# Changing a nanobody against an archaeal methylated-DNA–[protein]-cysteine S-methyltransferase

The target, an archaeal methylated-DNA–[protein]-cysteine S-methyltransferase: MDNLSSYTQKVLSCTRLVPVGYVTTYGAISKVVGGIARSVGRVEASNPFPLLIPCHRVVCSDLSIGGYGYGEHVKMDLLQREDRNYEESTNIKVKDRELTLFPAELVKQKQG

The starting nanobody, numbered sequentially along its chain: QVQLQESGGGLVQAGGSLRLSCAASGHTSSIDAMGWFRQAPGKEREFVGAINWKEGRTSYADSVKDRFTISRDNAKNTVYLEMNNLKPEDTAVYYCAAIVDYSYDYKDEREYDYWGQGTQVTVSS

Structure prediction before any mutation:
């Protein structure tokens, strides 16, 4: 992490907080760390520590799956394996802000 | 490289209906989502609704849900905003906007690459 830009470190540090069974959105992270959803998406696509830093738990604002370096079907498979049957969205506190979390089962796969 | 032109704005009485159009031209194959935003005098511009270009999924702000409908005519590269049961609070300049390549957060105006010039909608009581 020390060889990464300050923004990349902030995004990945926030991503690391997303627990098994939940997802967050690129937009939700951007509200915590700054920038916009697109900037967060770029960072997540280049995550050098996959699975240790769970970029697969970051999805689009409409809860559609989004991209993943190993393909969207792998991302969906990982989220299905992580499903813990949580029923409600929640928030976690990150410094002076809140990161919204959604149950992983709510994530929508693209048709086809 | 994408141009957007809104039309259909005007004056309407409360309870009435109005349909806005947004015609896209230029490099329209790159569009991933189209959104509608509005700005009332003295207020910040706010999200109204959006449509995913490929899948046709729509989303709406809570304040307009069940009253506004977004649809698309693929043959004309045109998106519509049908506004029903209009209220004075809906008075605003309405903007059409487009996201190219990939939409991560269609509710955030900073994600939108191209914007129309806006069309005035005035709802009288």
């Amino acid at each position: 992490m020390d060889n990464l830009s300050s923004y990349t470190q902030k995004v990945l540090s926030c991503t690391r907080l997303v627990p098994v069974g939940y997802v967050t959105t690129y937009g939700a992270i951007s509200k915590v760390v700054g920038g916009i959803a697109r900037s967060v998406g770029r960072v997540e696509a280049s995550n050098p520590f996959p699975l240790l830093i769970p970029c697969h738990r970051v999805v689009c604002s409409d809860l559609s799956i989004g991209g993943y370096g190993y393909g969207e079907h792998v991302k969906m498979d990982l989220l299905q394996r992580e499903d813990r049957n949580y029923e409600e969205s929640t928030n976690i506190k990150v410094k002076d802000r809140e990161l919204t979390l959604f149950p992983a089962e709510l994530v929508k796969q693209k048709q086809g | 490289q994408v141009q957007l032109q809104e039309s259909g704005g005007g004056l309407v009485q409360a309870g009435g209906s109005l349909r806005l159009s947004c015609a896209a031209s230029g490099h329209t194959s790159s569009i991933d989502a189209m959104g509608w935003f509005r700005q009332a005098p003295g207020k910040e511009r706010e999200f109204v609704g959006a449509i995913n270009w490929k899948e046709g999924r729509t989303s709406y702000a809570d304040s307009v849900k069940d009253r506004f409908t977004i649809s698309r005519d693929n043959a004309k590269n045109t998106v519509y905003l049908e506004m029903n049961n209009l209220k004075p609070e809906d008075t605003a300049v309405y903007y059409c906007a487009a996201i190219v390549d990939y939409s991560y957060d269609y509710k955030d105006e900073r994600e939108y690459d191209y914007w129309g010039q806006g069309t005035q909608v005035t709802v009288s009581s």

Every structure and binding effect described here is a computer prediction, and none has been measured.

## The CDR3 loop

Is R110E a predicted upgrade? No, it is a large downgrade, and the starting design stays. In CDR3, the binder's Arg110 rests against the target's Ile36 and hydrogen-bonds to the backbone of the neighbouring Gly35. With glutamate there, no reliable complex emerges. A shorter, negative side chain probably cannot cover Ile36 as well, and it cannot donate a hydrogen bond.

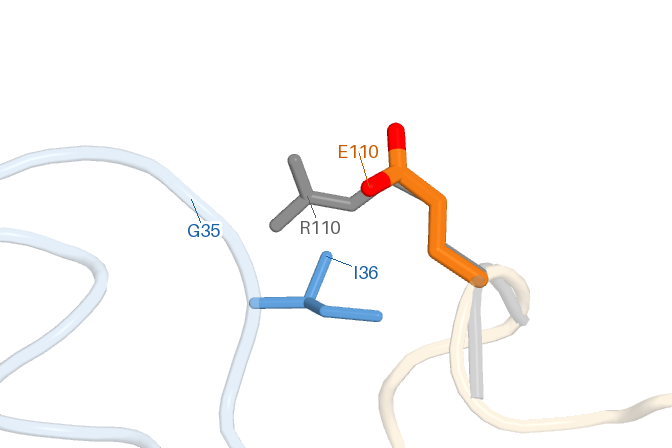
R110E beside the target's Gly35 and Ile36, with the old side chain gray, the new one orange and target residues blue. Only one of the repeated predictions is pictured each time, with dashes for its possible hydrogen bonds; only those that persist from model to model count as bonds in the text.

Does D105T reduce the binder's predicted affinity for the target? Yes, sharply, and it is dropped. The binder's Asp105 lies against the target's Ser61 and hydrogen-bonds to it, whereas the mutant has no dependable placement. Threonine can also form hydrogen bonds, but it is uncharged and branches close to the backbone, so the site may need the carboxylate's particular geometry.

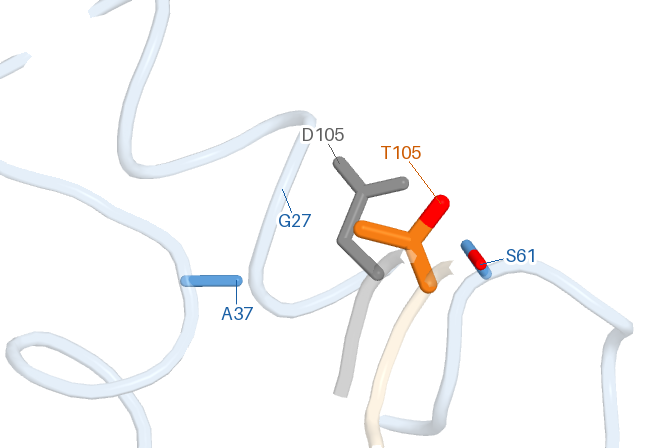
D105T with the target's Gly27, Ala37 and Ser61.

Would you expect V100L to help this binder engage the target? No, predicted engagement seems unaffected, so valine stays. Both Val100 and its leucine replacement only graze the target's Arg38. At the edge of the interface, an extra carbon apparently finds little to do.

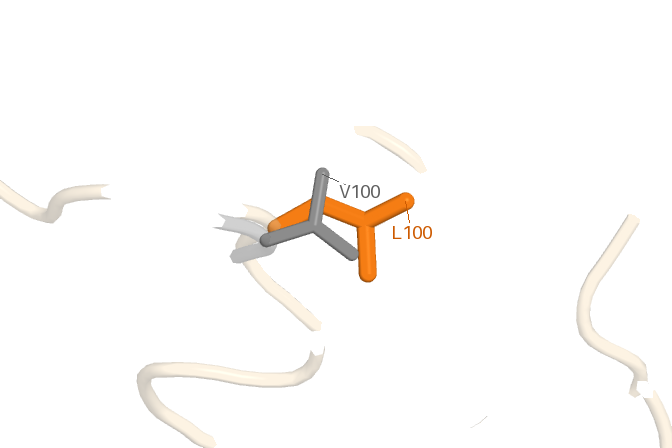
V100L, with no target residue near enough to be drawn.

## Positions across CDR2 and CDR3

Is N52M an upgrade? Yes, a predicted upgrade, and it becomes the best design so far. Asn52 in CDR2 has no lasting contact with the target, while methionine just brushes the target's Asp62. Nearby, the binder's Glu55 now leans on the target's Gln111. The flexible, nonpolar methionine may help CDR2 settle against the target, though such small contact differences explain the gain only in part.

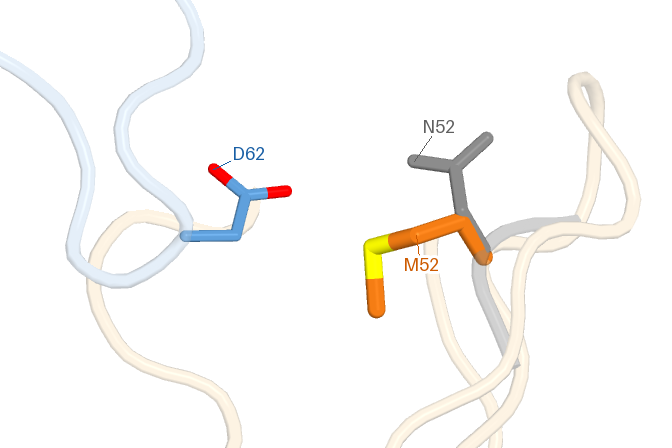
N52M near the target's Asp62.

Does E111Q reduce the modelled affinity? Yes, by a wide margin, and it is not kept. The binder's Glu111 nestles against the target's Ile36, Ala37 and Arg38. Its side chain hydrogen-bonds to the backbone of the last two, and its own backbone bonds to Arg38. Glutamine has nearly the same shape, yet yields no convincing complex. Ala37 and Arg38 begin a helix, where exposed backbone NH groups suit a negative group, so the charge is probably what is missed.

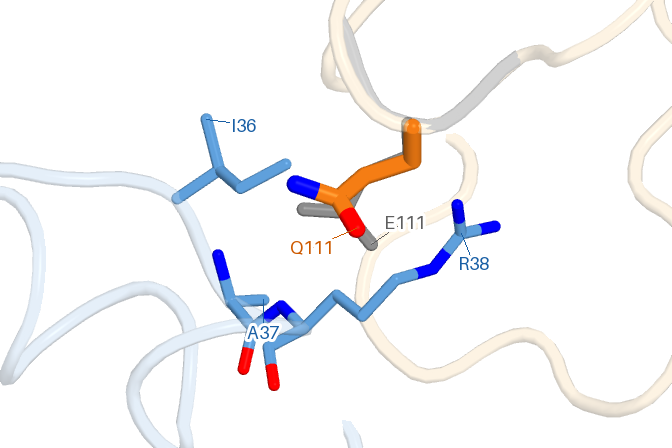
E111Q against the target's Ile36, Ala37 and Arg38.

Would you expect V100T to improve engagement? No, the prediction stays about level, and valine is retained. Threonine gives up the faint touch on the target's Arg38, and the binder's Glu55 loses its contact with the target's Gln111. Neither loss seems costly, and position 100 accepts a small polar side chain about as well as a nonpolar one.

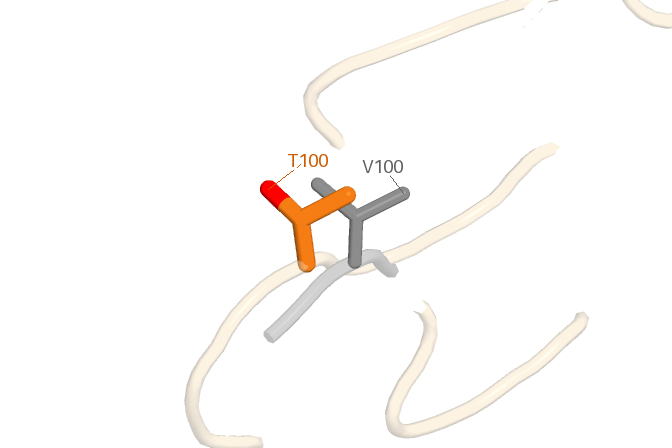
V100T, with no target residue within drawing range.

Is E111I an upgrade in the prediction? No, it is a steep downgrade and is set aside. Isoleucine might seem a natural partner for the target's Ile36 and Ala37, but its side chain cannot make glutamate's hydrogen bonds to the helix backbone, and the binder finds no settled position. As with glutamine, the missing carboxylate is the likely cause.

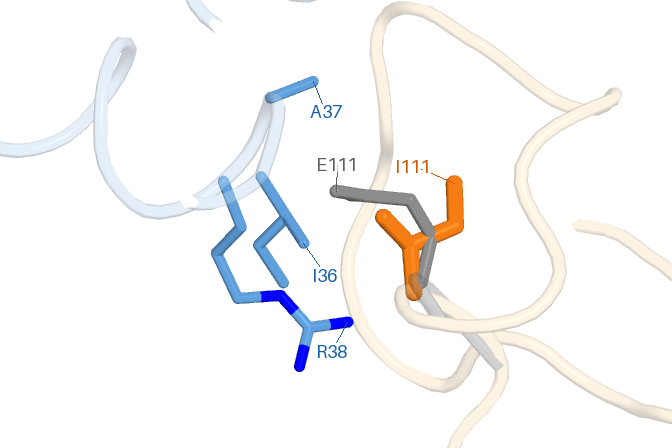
E111I facing the target's Ile36, Ala37 and Arg38.

Does E55Y/S103P reduce the predicted affinity? No, it raises it, and both changes join N52M in the best design so far. In CDR2, Glu55 lies against the target's Lys110 and Gln111, while Tyr55 rests on Lys110 alone. In CDR3, Ser103 only skims the target's Cys60, while Pro103 presses on the target's Gln111 and hydrogen-bonds to it through the binder's backbone.

The neighbours shift too. The binder's Met52 gains contact with the target's Gln111, and its Arg57 trades a salt bridge with Asp62 for contact with the target's Lys110 and Gln111. The binder's Glu111 loses the bond from its own backbone to Arg38. A ring lying along the lysine and a stiffer CDR3 could both help, but this mutant cannot separate their effects.

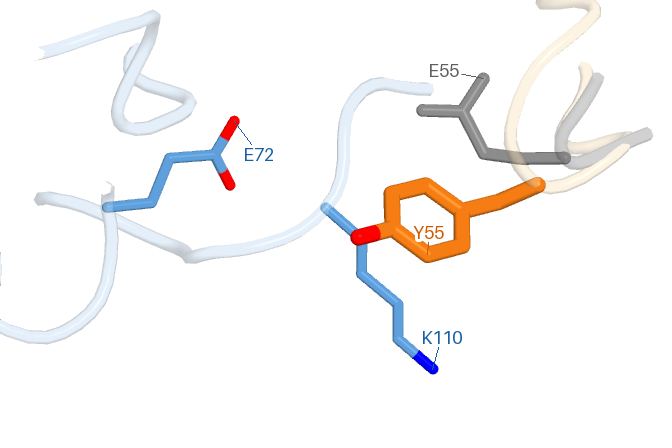
The E55Y change with the target's Glu72 and Lys110.

Would you expect R57Y/S59G to help the binder engage? No, it should hinder engagement badly, and neither change is kept. The binder's Arg57 now runs along the target's last three residues, Lys110, Gln111 and Gly112, and hydrogen-bonds to the backbone of Gln111. Ser59, also in CDR2, makes no regular contact. The mutant cannot be placed with confidence. Tyrosine may lack arginine's flexible reach, or glycine may loosen the binder's backbone, or both.

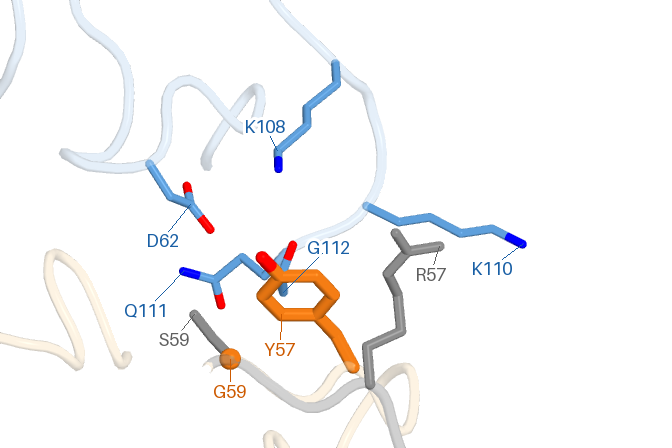
R57Y/S59G with the target's Asp62, Lys110, Gln111 and Gly112.

## CDR3 from position 101 to position 105

Is D101E a predicted upgrade? Yes, and it is carried forward into the best design so far. At this stage the binder's Asp101 sits against the target's Arg38 and forms salt bridges with Arg38 and Arg42, both on one helix. Glutamate makes the same contacts, so they do not account for the gain. Its extra carbon may let the charge meet the two arginines with less strain.

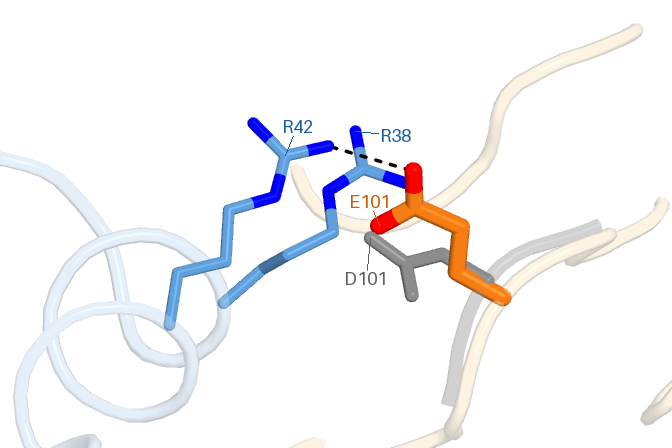
D101E with the target's Arg38 and Arg42.

Does D105Y reduce the computed affinity? Yes, greatly, so aspartate remains. Tyrosine puts a bulky, neutral ring where Asp105 fits against the target's Ser61 and hydrogen-bonds to it, and no credible complex results. Since the much smaller threonine also fares poorly, bulk alone is an unlikely explanation, and the carboxylate itself seems to matter.

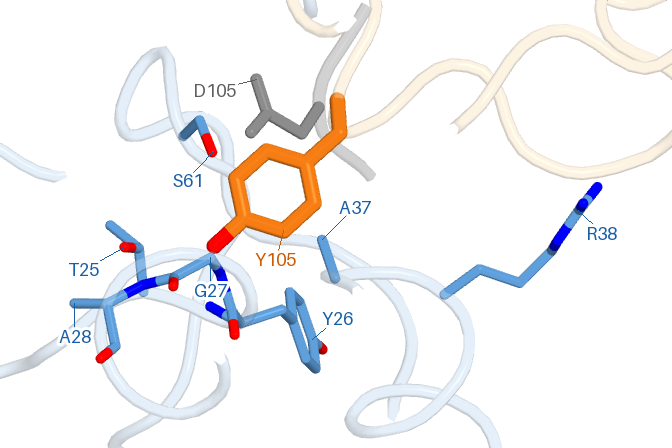
D105Y among target residues including Tyr26, Gly27, Ala37 and Ser61.

Would you expect Y104S to aid engagement? No, it should hinder it severely, and it is discarded. The binder's Tyr104 nestles among the target's Tyr26, Ala37, Arg38 and Gly41, while its backbone hydrogen-bonds to that of Ser61. The serine mutant has no clear binding position. Serine keeps a hydroxyl but removes the ring, probably leaving this helical patch uncovered.

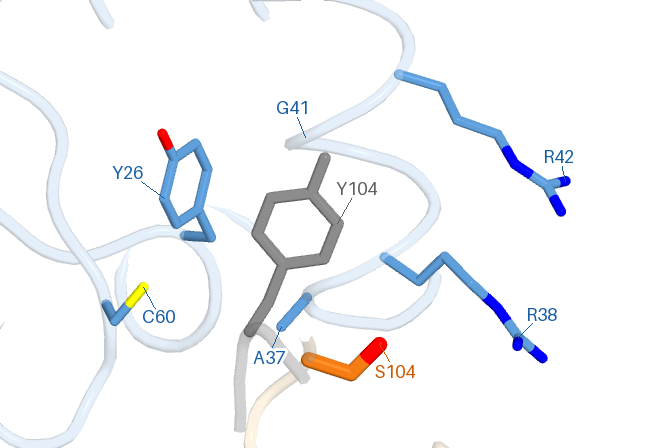
Y104S with the target's Tyr26, Ala37, Arg38 and Gly41.

## CDR2 and the target's C-terminal tail

Is R57E an upgrade? No, it is a heavy predicted downgrade, and arginine stays. In the best design so far, Arg57 lies along the target's Lys110 and Gln111. Glutamate might be expected to pair with the lysine, yet the mutant gives no trustworthy complex. Arginine's long reach and hydrogen-bond donors may matter more, which would also fit the earlier result with tyrosine.

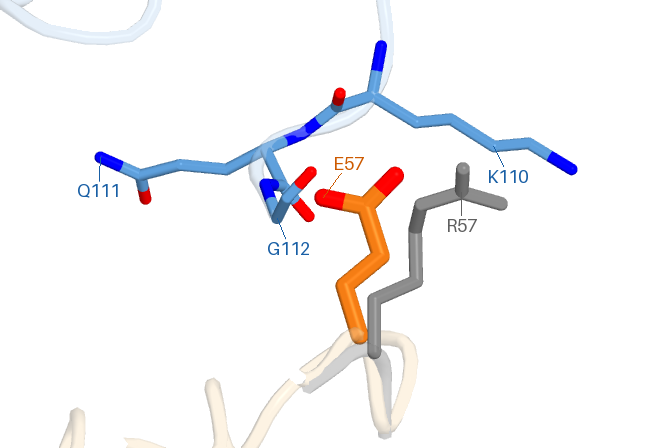
R57E beside the target's Lys110, Gln111 and Gly112.

Does S59L/R110T reduce the predicted affinity? Yes, it falls a long way, and both changes are left behind. The binder's Ser59 now just reaches the target's Gly112, and its Arg110 still rests on Ile36. After the changes, the binder's placement is uncertain. Losing the long side chain over Ile36 would echo R110E, but leucine could also crowd the tail, so the blame cannot be assigned.

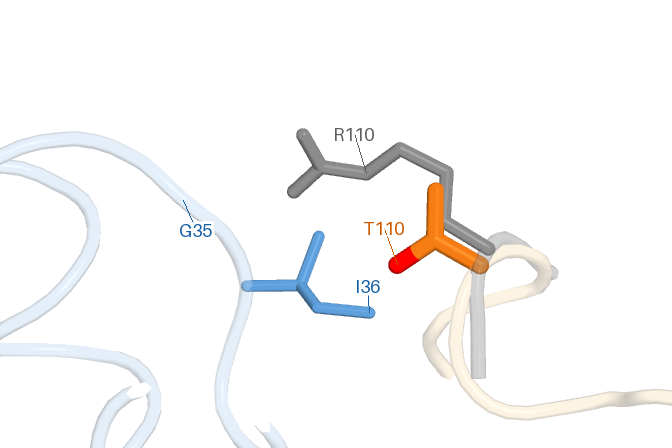
The R110T change with the target's Gly35 and Ile36.

Would you expect Y55L to help the binder hold the target? No, it should hinder it considerably, so tyrosine is kept. Tyr55 rests on the target's Lys110, whereas leucine makes only glancing contact with Lys110 and Gln111. Three other contacts with the tail go too: the binder's Met52 on Gln111, Arg57 on Lys110, and the hydrogen bond from Pro103 to Gln111. Tyrosine seems to steady the tail for its neighbours in a way that a nonpolar side chain alone does not.

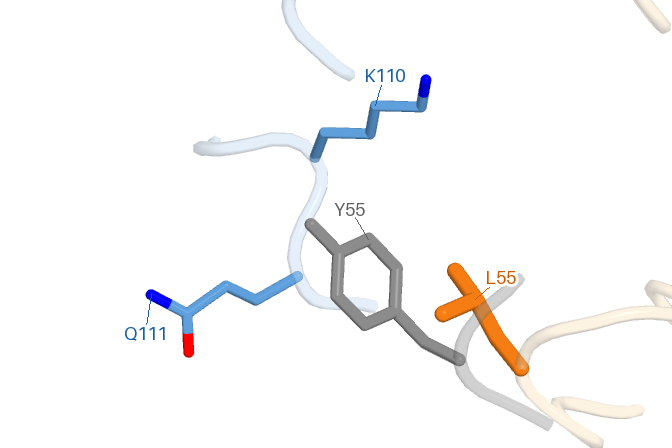
Y55L with the target's Lys110 and Gln111.

## Where CDR3 and CDR2 meet the target

Is Y104V an upgrade as modelled? No, it is a major downgrade and goes no further. Valine is nonpolar, but it is probably too short to span the target's Tyr26, Ala37, Arg38 and Gly41 as tyrosine does, and no reliable complex is found. Like serine, it lacks the broad, flat face of a ring.

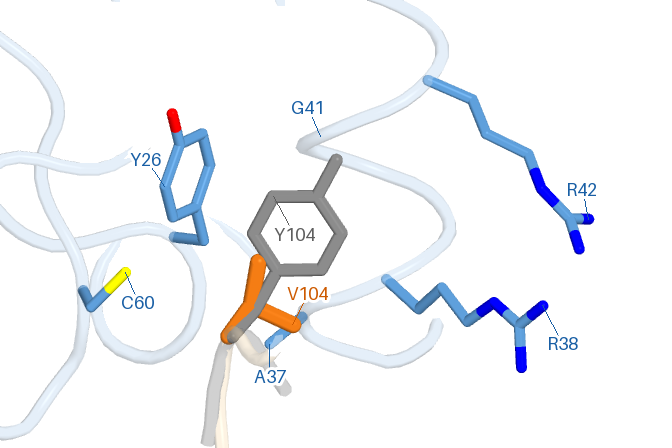
Y104V with the target's Tyr26, Ala37, Arg38 and Gly41.

Does Y55W/T58S reduce the expected affinity? Yes, steeply, and neither change is adopted. Before the changes, the binder's Tyr55 lies on the target's Lys110 and its Thr58 brushes Gly112. Afterwards, no placement is convincing. Tryptophan may be too large or may lack a useful hydroxyl, but removing threonine's methyl could also unsettle CDR2.

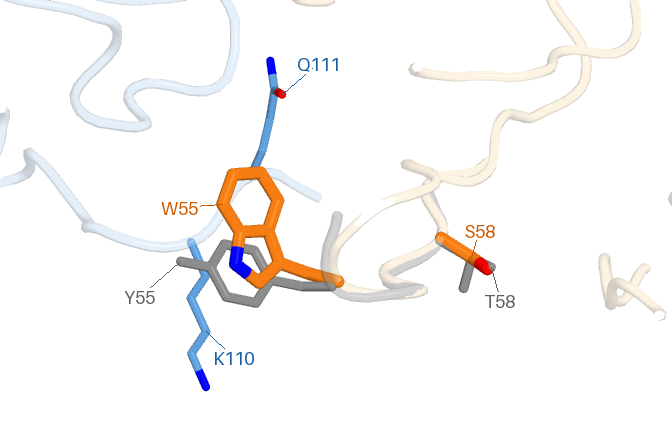
Y55W/T58S near the target's Lys110 and Gln111.

Would you expect P103G to help engagement? No, it should hinder it greatly, and proline stays. The backbone of Pro103 hydrogen-bonds to the target's Gln111. Glycine has the same carbonyl, yet the mutant has no well-defined position on the target. Swapping the most constrained residue for the most flexible one probably loosens CDR3 right beside Tyr104.

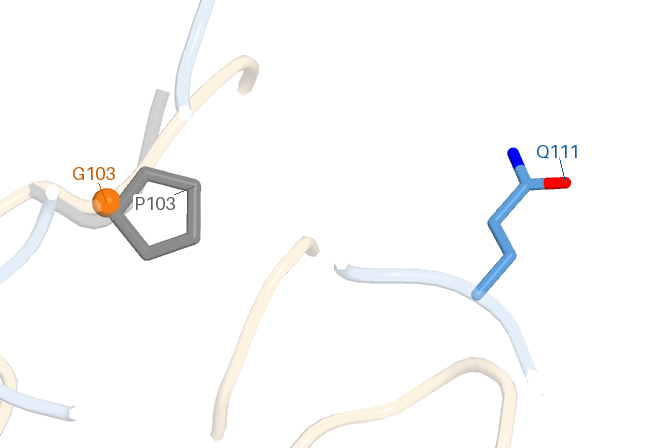
P103G with the target's Gln111.

Is Y104R a predicted upgrade? No, it is a large downgrade, and tyrosine remains. Arginine has the length to reach the patch around the target's Tyr26 and Gly41, but it lacks the ring and brings positive charge close to Arg38 and Arg42. Again no dependable complex appears. Together with serine and valine, this suggests that the site favors an aromatic side chain.

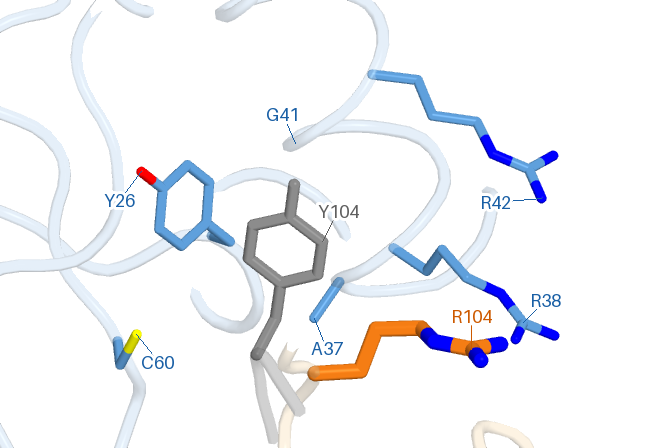
Y104R with the target's Tyr26, Arg38, Gly41 and Arg42.

## The whole interface

The best design overall carries N52M/E55Y/D101E/S103P. It is predicted to bind far better than the starting nanobody, although its modelled interface is only moderately certain.

Its sequence: QVQLQESGGGLVQAGGSLRLSCAASGHTSSIDAMGWFRQAPGKEREFVGAIMWKYGRTSYADSVKDRFTISRDNAKNTVYLEMNNLKPEDTAVYYCAAIVEYPYDYKDEREYDYWGQGTQVTVSS

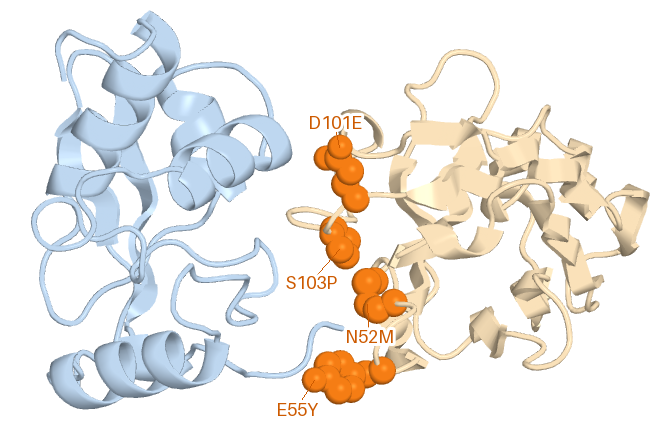
The whole final complex, with the target pale blue, the binder pale orange and the side chains that differ from the start as orange spheres.

The predictions favor a CDR3 that sets an aromatic ring among well-placed acids. Tyr104 covers the target's Tyr26, Ala37, Arg38 and Gly41. The binder's Glu111 bonds to the helix backbone at Ala37 and Arg38, Asp105 bonds to Ser61, and Glu101 pairs with Arg38 and Arg42, where it is preferred to aspartate. The binder's Arg110 lays a long side chain on Ile36. Three unvaried binder residues also make contact: Tyr102 with Cys60 and Gly66, Tyr106 with Asp62 and Gln111, and Asp113 with Arg38.

At the target's tail, Lys110 and Gln111, the predictions favor a flexible nonpolar methionine at binder position 52, a tyrosine at 55, a long arginine at 57 and a rigid proline at 103. Position 100 is indifferent among valine, leucine and threonine. The predictions advise against removing the carboxylate at 105 or 111, putting an acid at 57 or 110, trading the ring at 55 or 104 for a non-aromatic side chain, or loosening position 103 with glycine.